# Shaping an antibody against limonene-1,2-epoxide hydrolase

A glutamate in a helix near the C-terminus of limonene-1,2-epoxide hydrolase, from Actinomycetes, marked the centre of this site, and both chains of the starting antibody Fv converged on it. All structures and binding effects described here were computed, not measured, and may be mistaken.

Target sequence: MSIDNERVVRDFLGAMGPTPADIGAAVDRFLTEDCVWENPGSPVCRGREQIMALMPPAFAQLVVRFRSVAVTGDTVLVERVEDMLRTDGTPIAANLKVAAAFELRDGRISAWRDYFDITRLISESEDTAG

Starting Fv: VH: QVQLQESGPGLVKPSETLSLTCTVSGFTPPIYVDHWVRQAPGKGLEWLGVITHVGLTAYNTPFTSRLTISVDTSKNQFSLKLSSVTAADTAVYYCARVEKRALAHWGQGTLVTVSS VL: EIVLTQSPDFQSVTPKEKVTITCRASQSVGSYLHWYQQKPDQSPKLLIKHATTLESGIPSRFSGSGSGTDFTLTINSLEAEDAATYYCQQSNGFPRTFGQGTKLEIK

Numbering runs sequentially along each chain. Antibody residues carry the label VH or VL, and unlabelled residues belong to the target. The central glutamate, Glu126, lay among VH His35, the CDR-H3 loop and VL Arg96, while CDR-H2 covered the nonpolar Ile118, Leu121 and Ile122. Each design was made from, and compared with, the best sequence up to that point, called the parent sequence.

## The target's tail and the rim of the site

The first design had isoleucine in place of both VH Val54 and VH Glu99, and leucine in place of VH Lys100. The valine had rested on Pro56, and the glutamate had grazed Ala129 and Gly130. The lysine had hydrogen-bonded to the backbone of Ala129 and, through its own backbone, to that of Glu126.

Predicted binding was essentially unchanged, so the parent sequence stayed. VH Ile54 reached Ile92 as well as Pro56, VH Ile99 only brushed Ala129, and VH Leu100 kept the backbone bond but lost the one to Ala129. Small gains and losses may have cancelled.

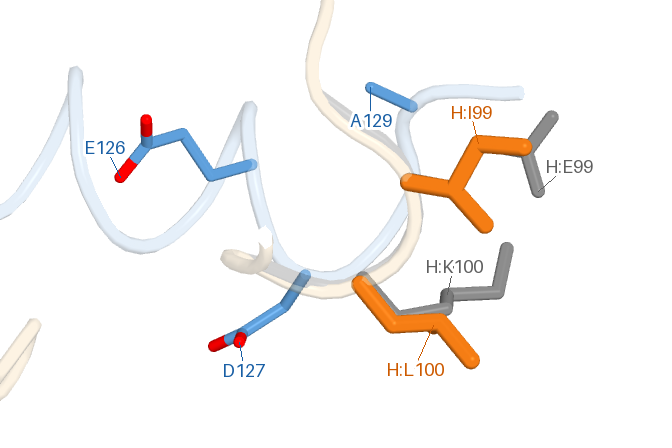
Leucine in place of VH Lys100 and isoleucine in place of VH Glu99 near Glu126, Asp127 and Ala129, with the old binder laid onto the new pose, old side chains gray, new ones orange and target residues blue. Here and below, any dashes link polar atoms that lie close in one sampled model; only those that persist from model to model count as bonds in the text.

Next came asparagine in place of VH Pro29, a CDR-H1 residue that had leaned on Gly130. The mutation was computed to be neutral and was not kept. The asparagine only skimmed Thr128, Ala129 and Gly130, while VH Lys100 gained a hydrogen bond to the Gly130 backbone and VH Ile31 left Ser125. The proline's contact with the tail was apparently dispensable.

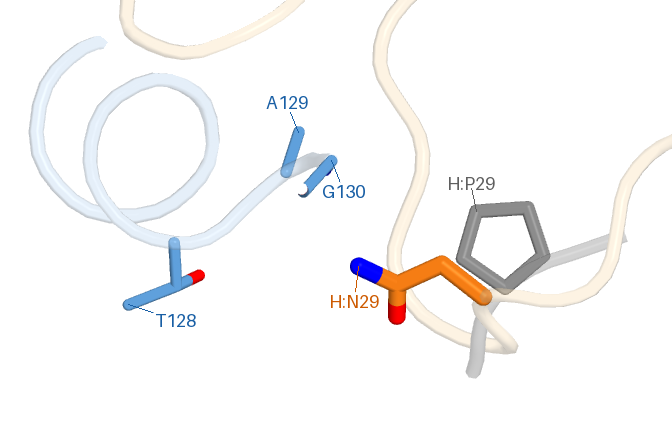
Asparagine in place of VH Pro29 beside Thr128, Ala129 and Gly130, with the old binder laid onto the new pose.

In CDR-H2, aspartate was tried in place of VH His53, which had made only glancing contact with Pro56. This was predicted to strengthen binding, and the design became the parent sequence. The aspartate formed a salt bridge with Arg86, on a target strand, although VH Ile31 again lost Ser125. The likely reason for the gain was that a nearly idle position now offered a negative charge to a positive neighbor.

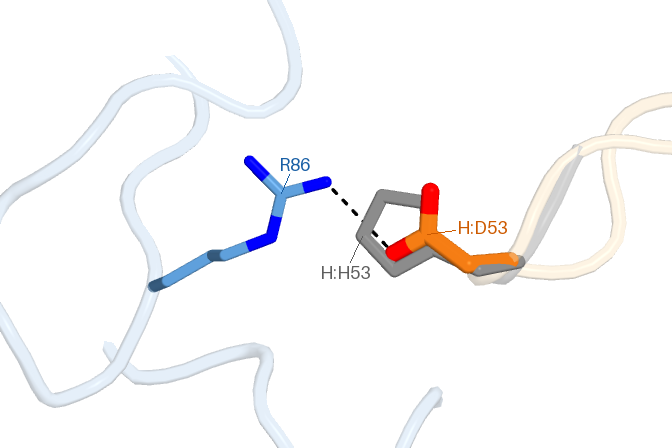
Aspartate in place of VH His53, shown with Arg86.

## The loops around the Glu126 helix

One design combined valine in place of VH Ile31, isoleucine in place of VH Val33 and asparagine in place of VH His35. VH Ile31 had touched Ala129 and shared a backbone hydrogen bond with Gly130, VH Val33 had lain against Ser125 and Glu126, and the histidine had hydrogen-bonded to Glu126.

The set made little difference to predicted binding and was dropped. VH Val31 added contact with Arg86 and VH Ile33 with Ala129, but the shorter VH Asn35 had no lasting partner. Extra packing may have offset the missing hydrogen bond.

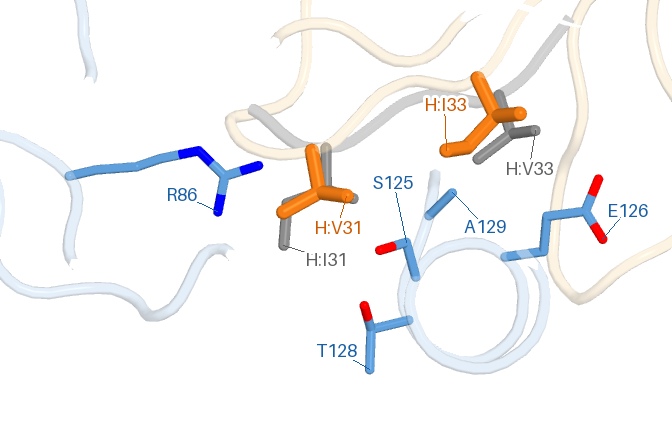
Valine in place of VH Ile31 and isoleucine in place of VH Val33, with Arg86, Ser125, Glu126 and Ala129.

Another placed tyrosine in place of VH His35, threonine in place of VL Phe94 and glutamate in place of VL Arg96. Alongside the histidine's bond to Glu126, the CDR-L3 phenylalanine had covered Thr119 and Ile122, and the arginine had made a salt bridge with Glu126 and a hydrogen bond to Ser123.

The combination was computed to be unfavorable, and the parent sequence stood. The tyrosine still bonded to Glu126, but the threonine lost touch with the target and VL Glu96 sat close to Glu126. VH Thr52 and VH Ile31 also lost packing, although VH Arg101 gained hydrogen bonding to Ser123 and VH Val33 reached Ala129. Repulsion between carboxylates and poorer coverage of Ile122 were both plausible causes.

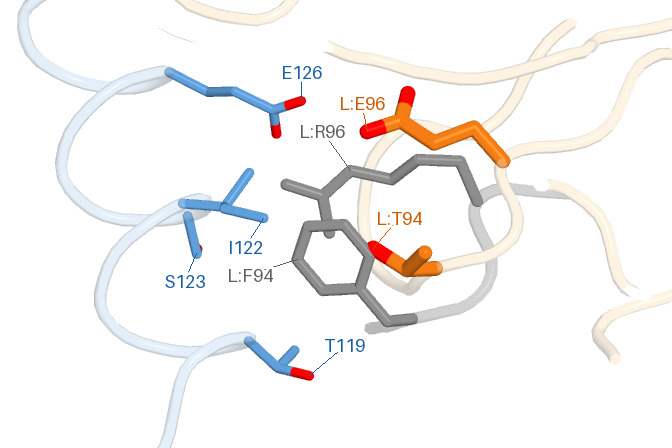
Glutamate in place of VL Arg96 and threonine in place of VL Phe94, with Thr119, Ile122, Ser123 and Glu126.

Valine in place of VH Ile31, the neighbor of Ala129 and Gly130, was then tested alone. It was predicted neither to strengthen nor to weaken binding and was not adopted. Valine preserved both the packing and the backbone bond, suggesting that isoleucine's extra carbon contributed little.

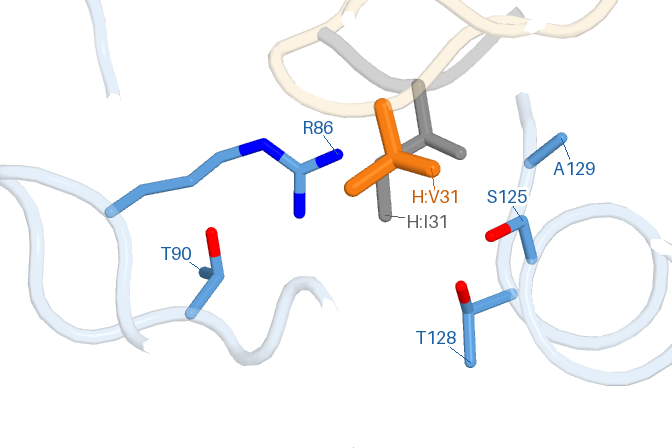
Valine in place of VH Ile31 among Arg86, Thr90, Ser125, Thr128 and Ala129.

The following design carried tryptophan in place of both VH Ile31 and VH Arg101, with phenylalanine in place of VH Leu56. The isoleucine had met the tail, and the leucine had nestled against Ile118, Leu121 and Ile122. The arginine had stretched along Ser123, Glu126 and Asp127, with a backbone bond to Glu126 and a salt bridge to Asp127.

These mutations were predicted to weaken binding greatly and were discarded. The antibody could not be placed reliably on the target, so no contacts explained the result. Crowding by the rings and loss of the salt bridge were both possible.

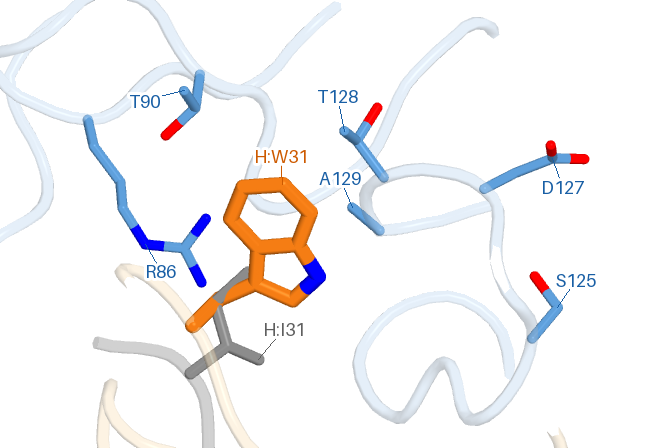
Tryptophan in place of VH Ile31, with Arg86, Thr90, Ser125, Asp127 and Ala129.

## CDR-H2 and the neighboring loops

Threonine in place of VH Pro29 was paired with tryptophan in place of VH Ala58. The proline had rested on Gly130, and the alanine had scarcely reached Ile122.

Computed to be favorable, the pair entered the parent sequence. The tryptophan settled on Thr119, and the adjacent VH Thr57 gained a backbone-to-backbone hydrogen bond with Gly41. VH Thr29 only grazed Gly130, to which VH Ile31 lost its backbone bond. Closer engagement of CDR-H2 probably outweighed a looser hold on the tail, though neither mutation was tested alone.

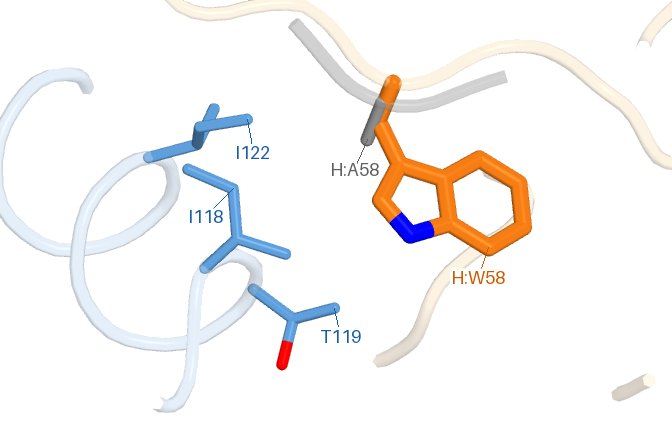
Tryptophan in place of VH Ala58 beside Ile118, Thr119 and Ile122.

From this parent sequence came a design with glutamate in place of VH Thr29, at the fringe of Gly130, and histidine in place of VH Asp53, the partner of Arg86. It was computed to be strongly unfavorable and was set aside. Neither new residue held a steady contact, although VH Lys100 gained a bond to the Ala129 backbone. Given the earlier benefit of aspartate alone, the broken salt bridge was the leading suspect, but the glutamate may have added to the cost.

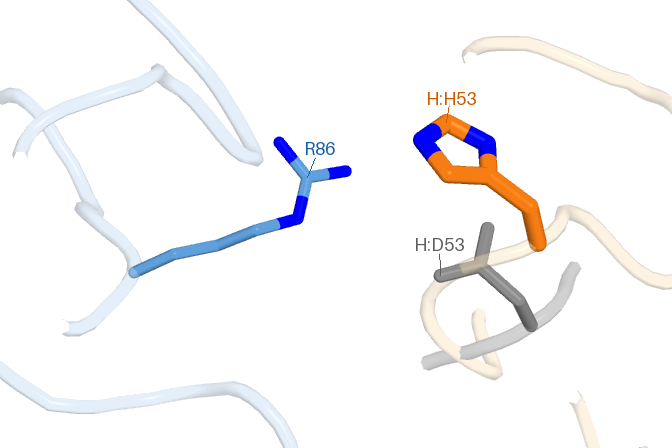
Histidine in place of VH Asp53, shown with Arg86.

The next design had serine in place of VH Thr57, lysine in place of VH Glu99 and tyrosine in place of VL Arg96. The threonine had hydrogen-bonded to Gly41, the glutamate had brushed the tail, and the arginine had held Ser123 and Glu126.

Together they were predicted to weaken binding, and none was retained. The serine lost the bonding to Gly41, the lysine lay against Gly130, and the tyrosine touched and hydrogen-bonded to Glu126 without balancing its charge. VH Lys100 also lost its backbone bond to Glu126, and VH Arg101 its packing on Ser123. Loosening at Gly41, at Glu126 or at both could account for the decline.

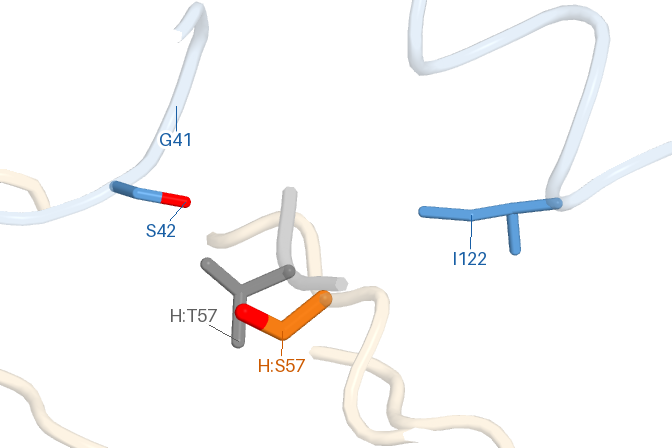
Serine in place of VH Thr57 near Gly41, Ser42 and Ile122.

## The acidic end of the helix and its flanks

Serine in place of VH Lys100 was combined with glutamate in place of VL Arg96. The lysine had bonded to the backbone at Glu126, Ala129 and Gly130, while the arginine had engaged Ser123 and the Glu126 carboxylate.

The pair was predicted to weaken binding sharply, leaving the parent sequence as it was. No trustworthy arrangement of the complex emerged, so contacts could not be read. Repulsion from Glu126 was a reasonable guess, since the earlier design with VL Glu96 had also suffered, but a cost from the serine could not be excluded.

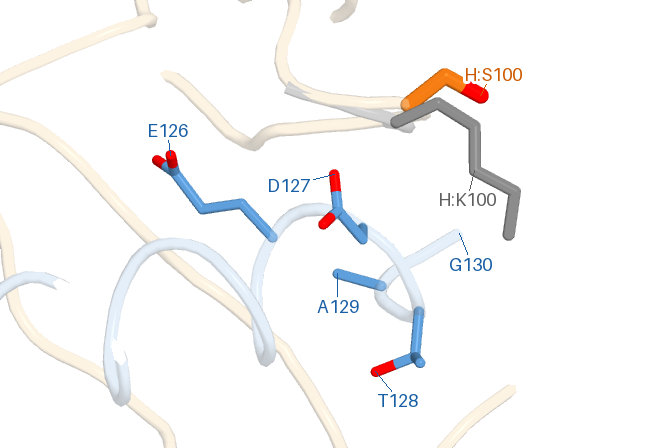
Serine in place of VH Lys100, with the variant laid onto the earlier design's pose beside Glu126 through Gly130.

Isoleucine in place of VH Val33, which had touched Ser125 and Glu126, was then tried by itself. Computed binding stayed about level, and the parent sequence was retained. The isoleucine met the same residues, while VH Glu99 gained contact with Gly130 and VH Leu56 lost Ile122. Either branched side chain seemed to fit.

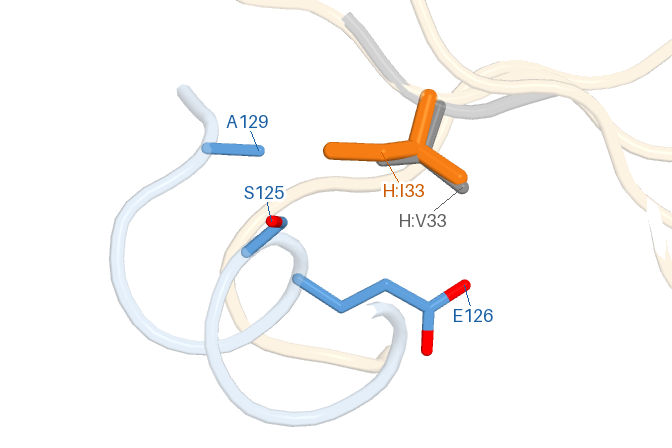
Isoleucine in place of VH Val33 next to Ser125, Glu126 and Ala129.

A further design put glutamine in place of VH Asp53 and histidine in place of VL Phe94. The aspartate had paired with Arg86, and the phenylalanine had covered Thr119 and Ile122.

It was computed to be highly unfavorable and was not carried forward. The histidine kept the ring's contacts and added a hydrogen bond to Glu126, and VH Trp58 reached Ile118, but the neutral glutamine found no stable partner. VH Ile31 lost a contact with Arg86, and the backbone bonds from VH Thr57 to Gly41 and VH Lys100 to Glu126 disappeared. This again suggested a need for negative charge opposite Arg86, although the histidine's share was unknown.

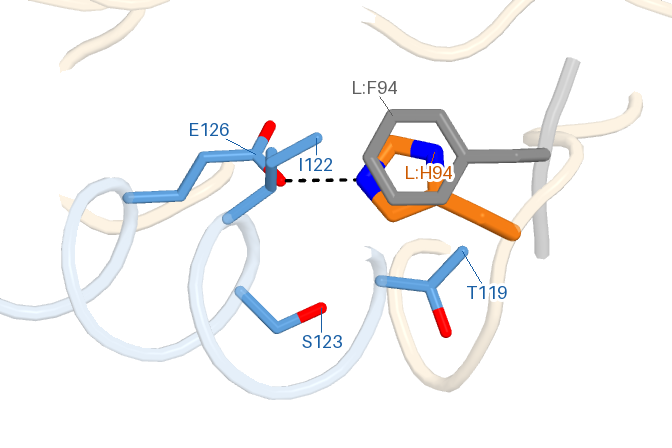
Histidine in place of VL Phe94, with Thr119, Ile122, Ser123 and Glu126.

Threonine in place of VH Pro30 came together with isoleucine in place of VH Val33 and valine in place of VH Trp58. The proline had lacked any steady contact, VH Val33 had met Ser125 and Glu126, and the tryptophan had lain on Thr119.

This set was predicted to strengthen binding and became the parent sequence. VH Thr30 hydrogen-bonded to Asp88, and VH Val58 fitted against Ile118 and Ile122. As before, VH Ile33 kept its neighbors, VH Glu99 gained Gly130 and VH Leu56 lost Ile122. Because the isoleucine alone had been neutral, the gain probably came from the new hydroxyl, the valine's match to a nonpolar surface, or both.

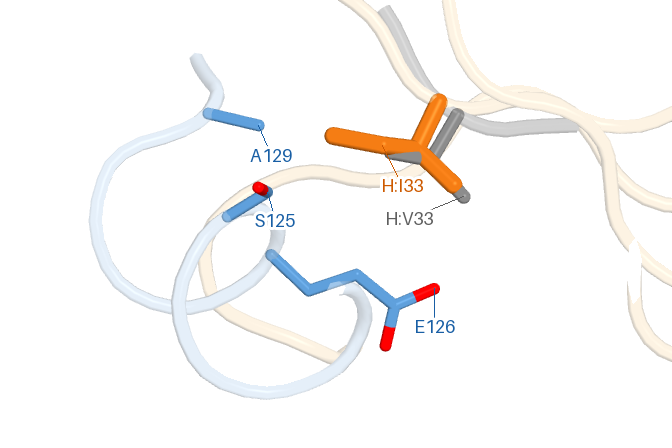
Isoleucine in place of VH Val33, shown with Ser125, Glu126 and Ala129.

Within CDR-H3, tyrosine in place of VH Val98 accompanied serine in place of VH Arg101. The valine had abutted Glu126, and the arginine had run along the helix to its salt bridge with Asp127.

The mutations were predicted to weaken binding substantially and were rejected. The tyrosine still touched Glu126, and the serine kept the backbone bond and hydrogen-bonded to Asp127, but the arginine's packing and charge were gone. VH Glu99 and VH Lys100 lost hold of Gly130, while VH Ile31 gained Thr90. A short neutral side chain was probably a poor substitute beside these acids, though the tyrosine's bulk may also have mattered.

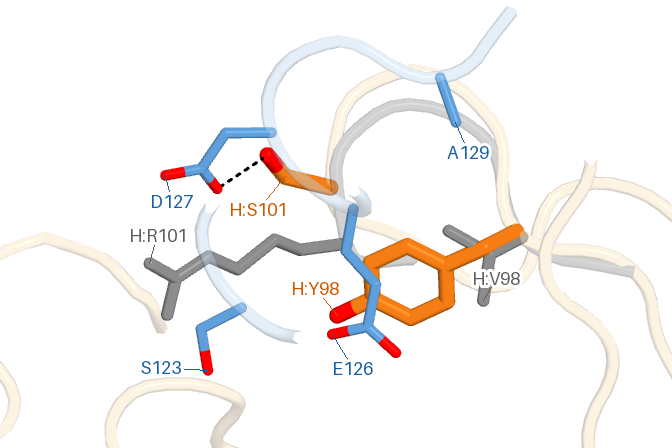
Serine in place of VH Arg101 and tyrosine in place of VH Val98, with Ser123, Glu126, Asp127 and Ala129.

## The whole interface

The best design carried VH Thr29, VH Thr30, VH Ile33, VH Asp53 and VH Val58, with VL unchanged. It was predicted to bind far better than the starting Fv, and its interface was modelled with confidence.

Final Fv: VH: QVQLQESGPGLVKPSETLSLTCTVSGFTTTIYIDHWVRQAPGKGLEWLGVITDVGLTVYNTPFTSRLTISVDTSKNQFSLKLSSVTAADTAVYYCARVEKRALAHWGQGTLVTVSS VL: EIVLTQSPDFQSVTPKEKVTITCRASQSVGSYLHWYQQKPDQSPKLLIKHATTLESGIPSRFSGSGSGTDFTLTINSLEAEDAATYYCQQSNGFPRTFGQGTKLEIK

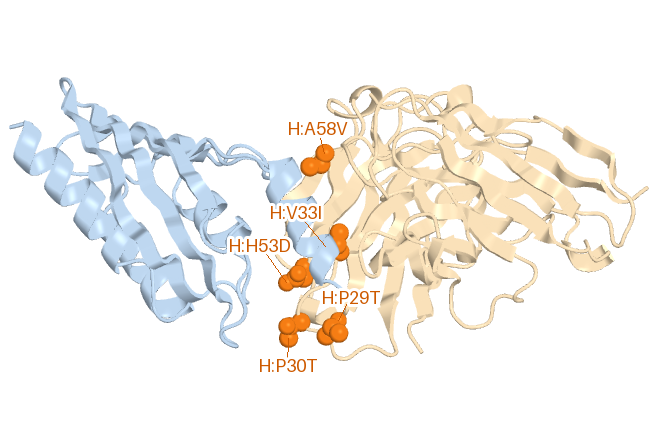
The whole final complex, with the target pale blue, the binder pale orange and the side chains that differ from the start as orange spheres.

The predictions favored matching the target's charges. The clearest case was aspartate at VH 53 opposite Arg86, the only gain traced to a single mutation. They also favored arginine at VL 96 against Glu126 and at VH 101 against Asp127: every design that replaced either fared worse, though always with other mutations present. Over the helix's nonpolar face, the preferred design used aliphatic residues at VH 50, 56 and 58 and phenylalanine at VL 94. Threonines at VH 30 and 57 supplied hydrogen bonds to Asp88 and Gly41, while VH His35 and the CDR-H3 backbone held Glu126.

Valine and isoleucine served about equally at VH 31 and 33, and VH 29 did not need proline. The changes to avoid, by these predictions, were an acid facing Glu126, neutral replacements for the salt-bridging residues, and several bulky aromatics introduced at once where the interface was already packed.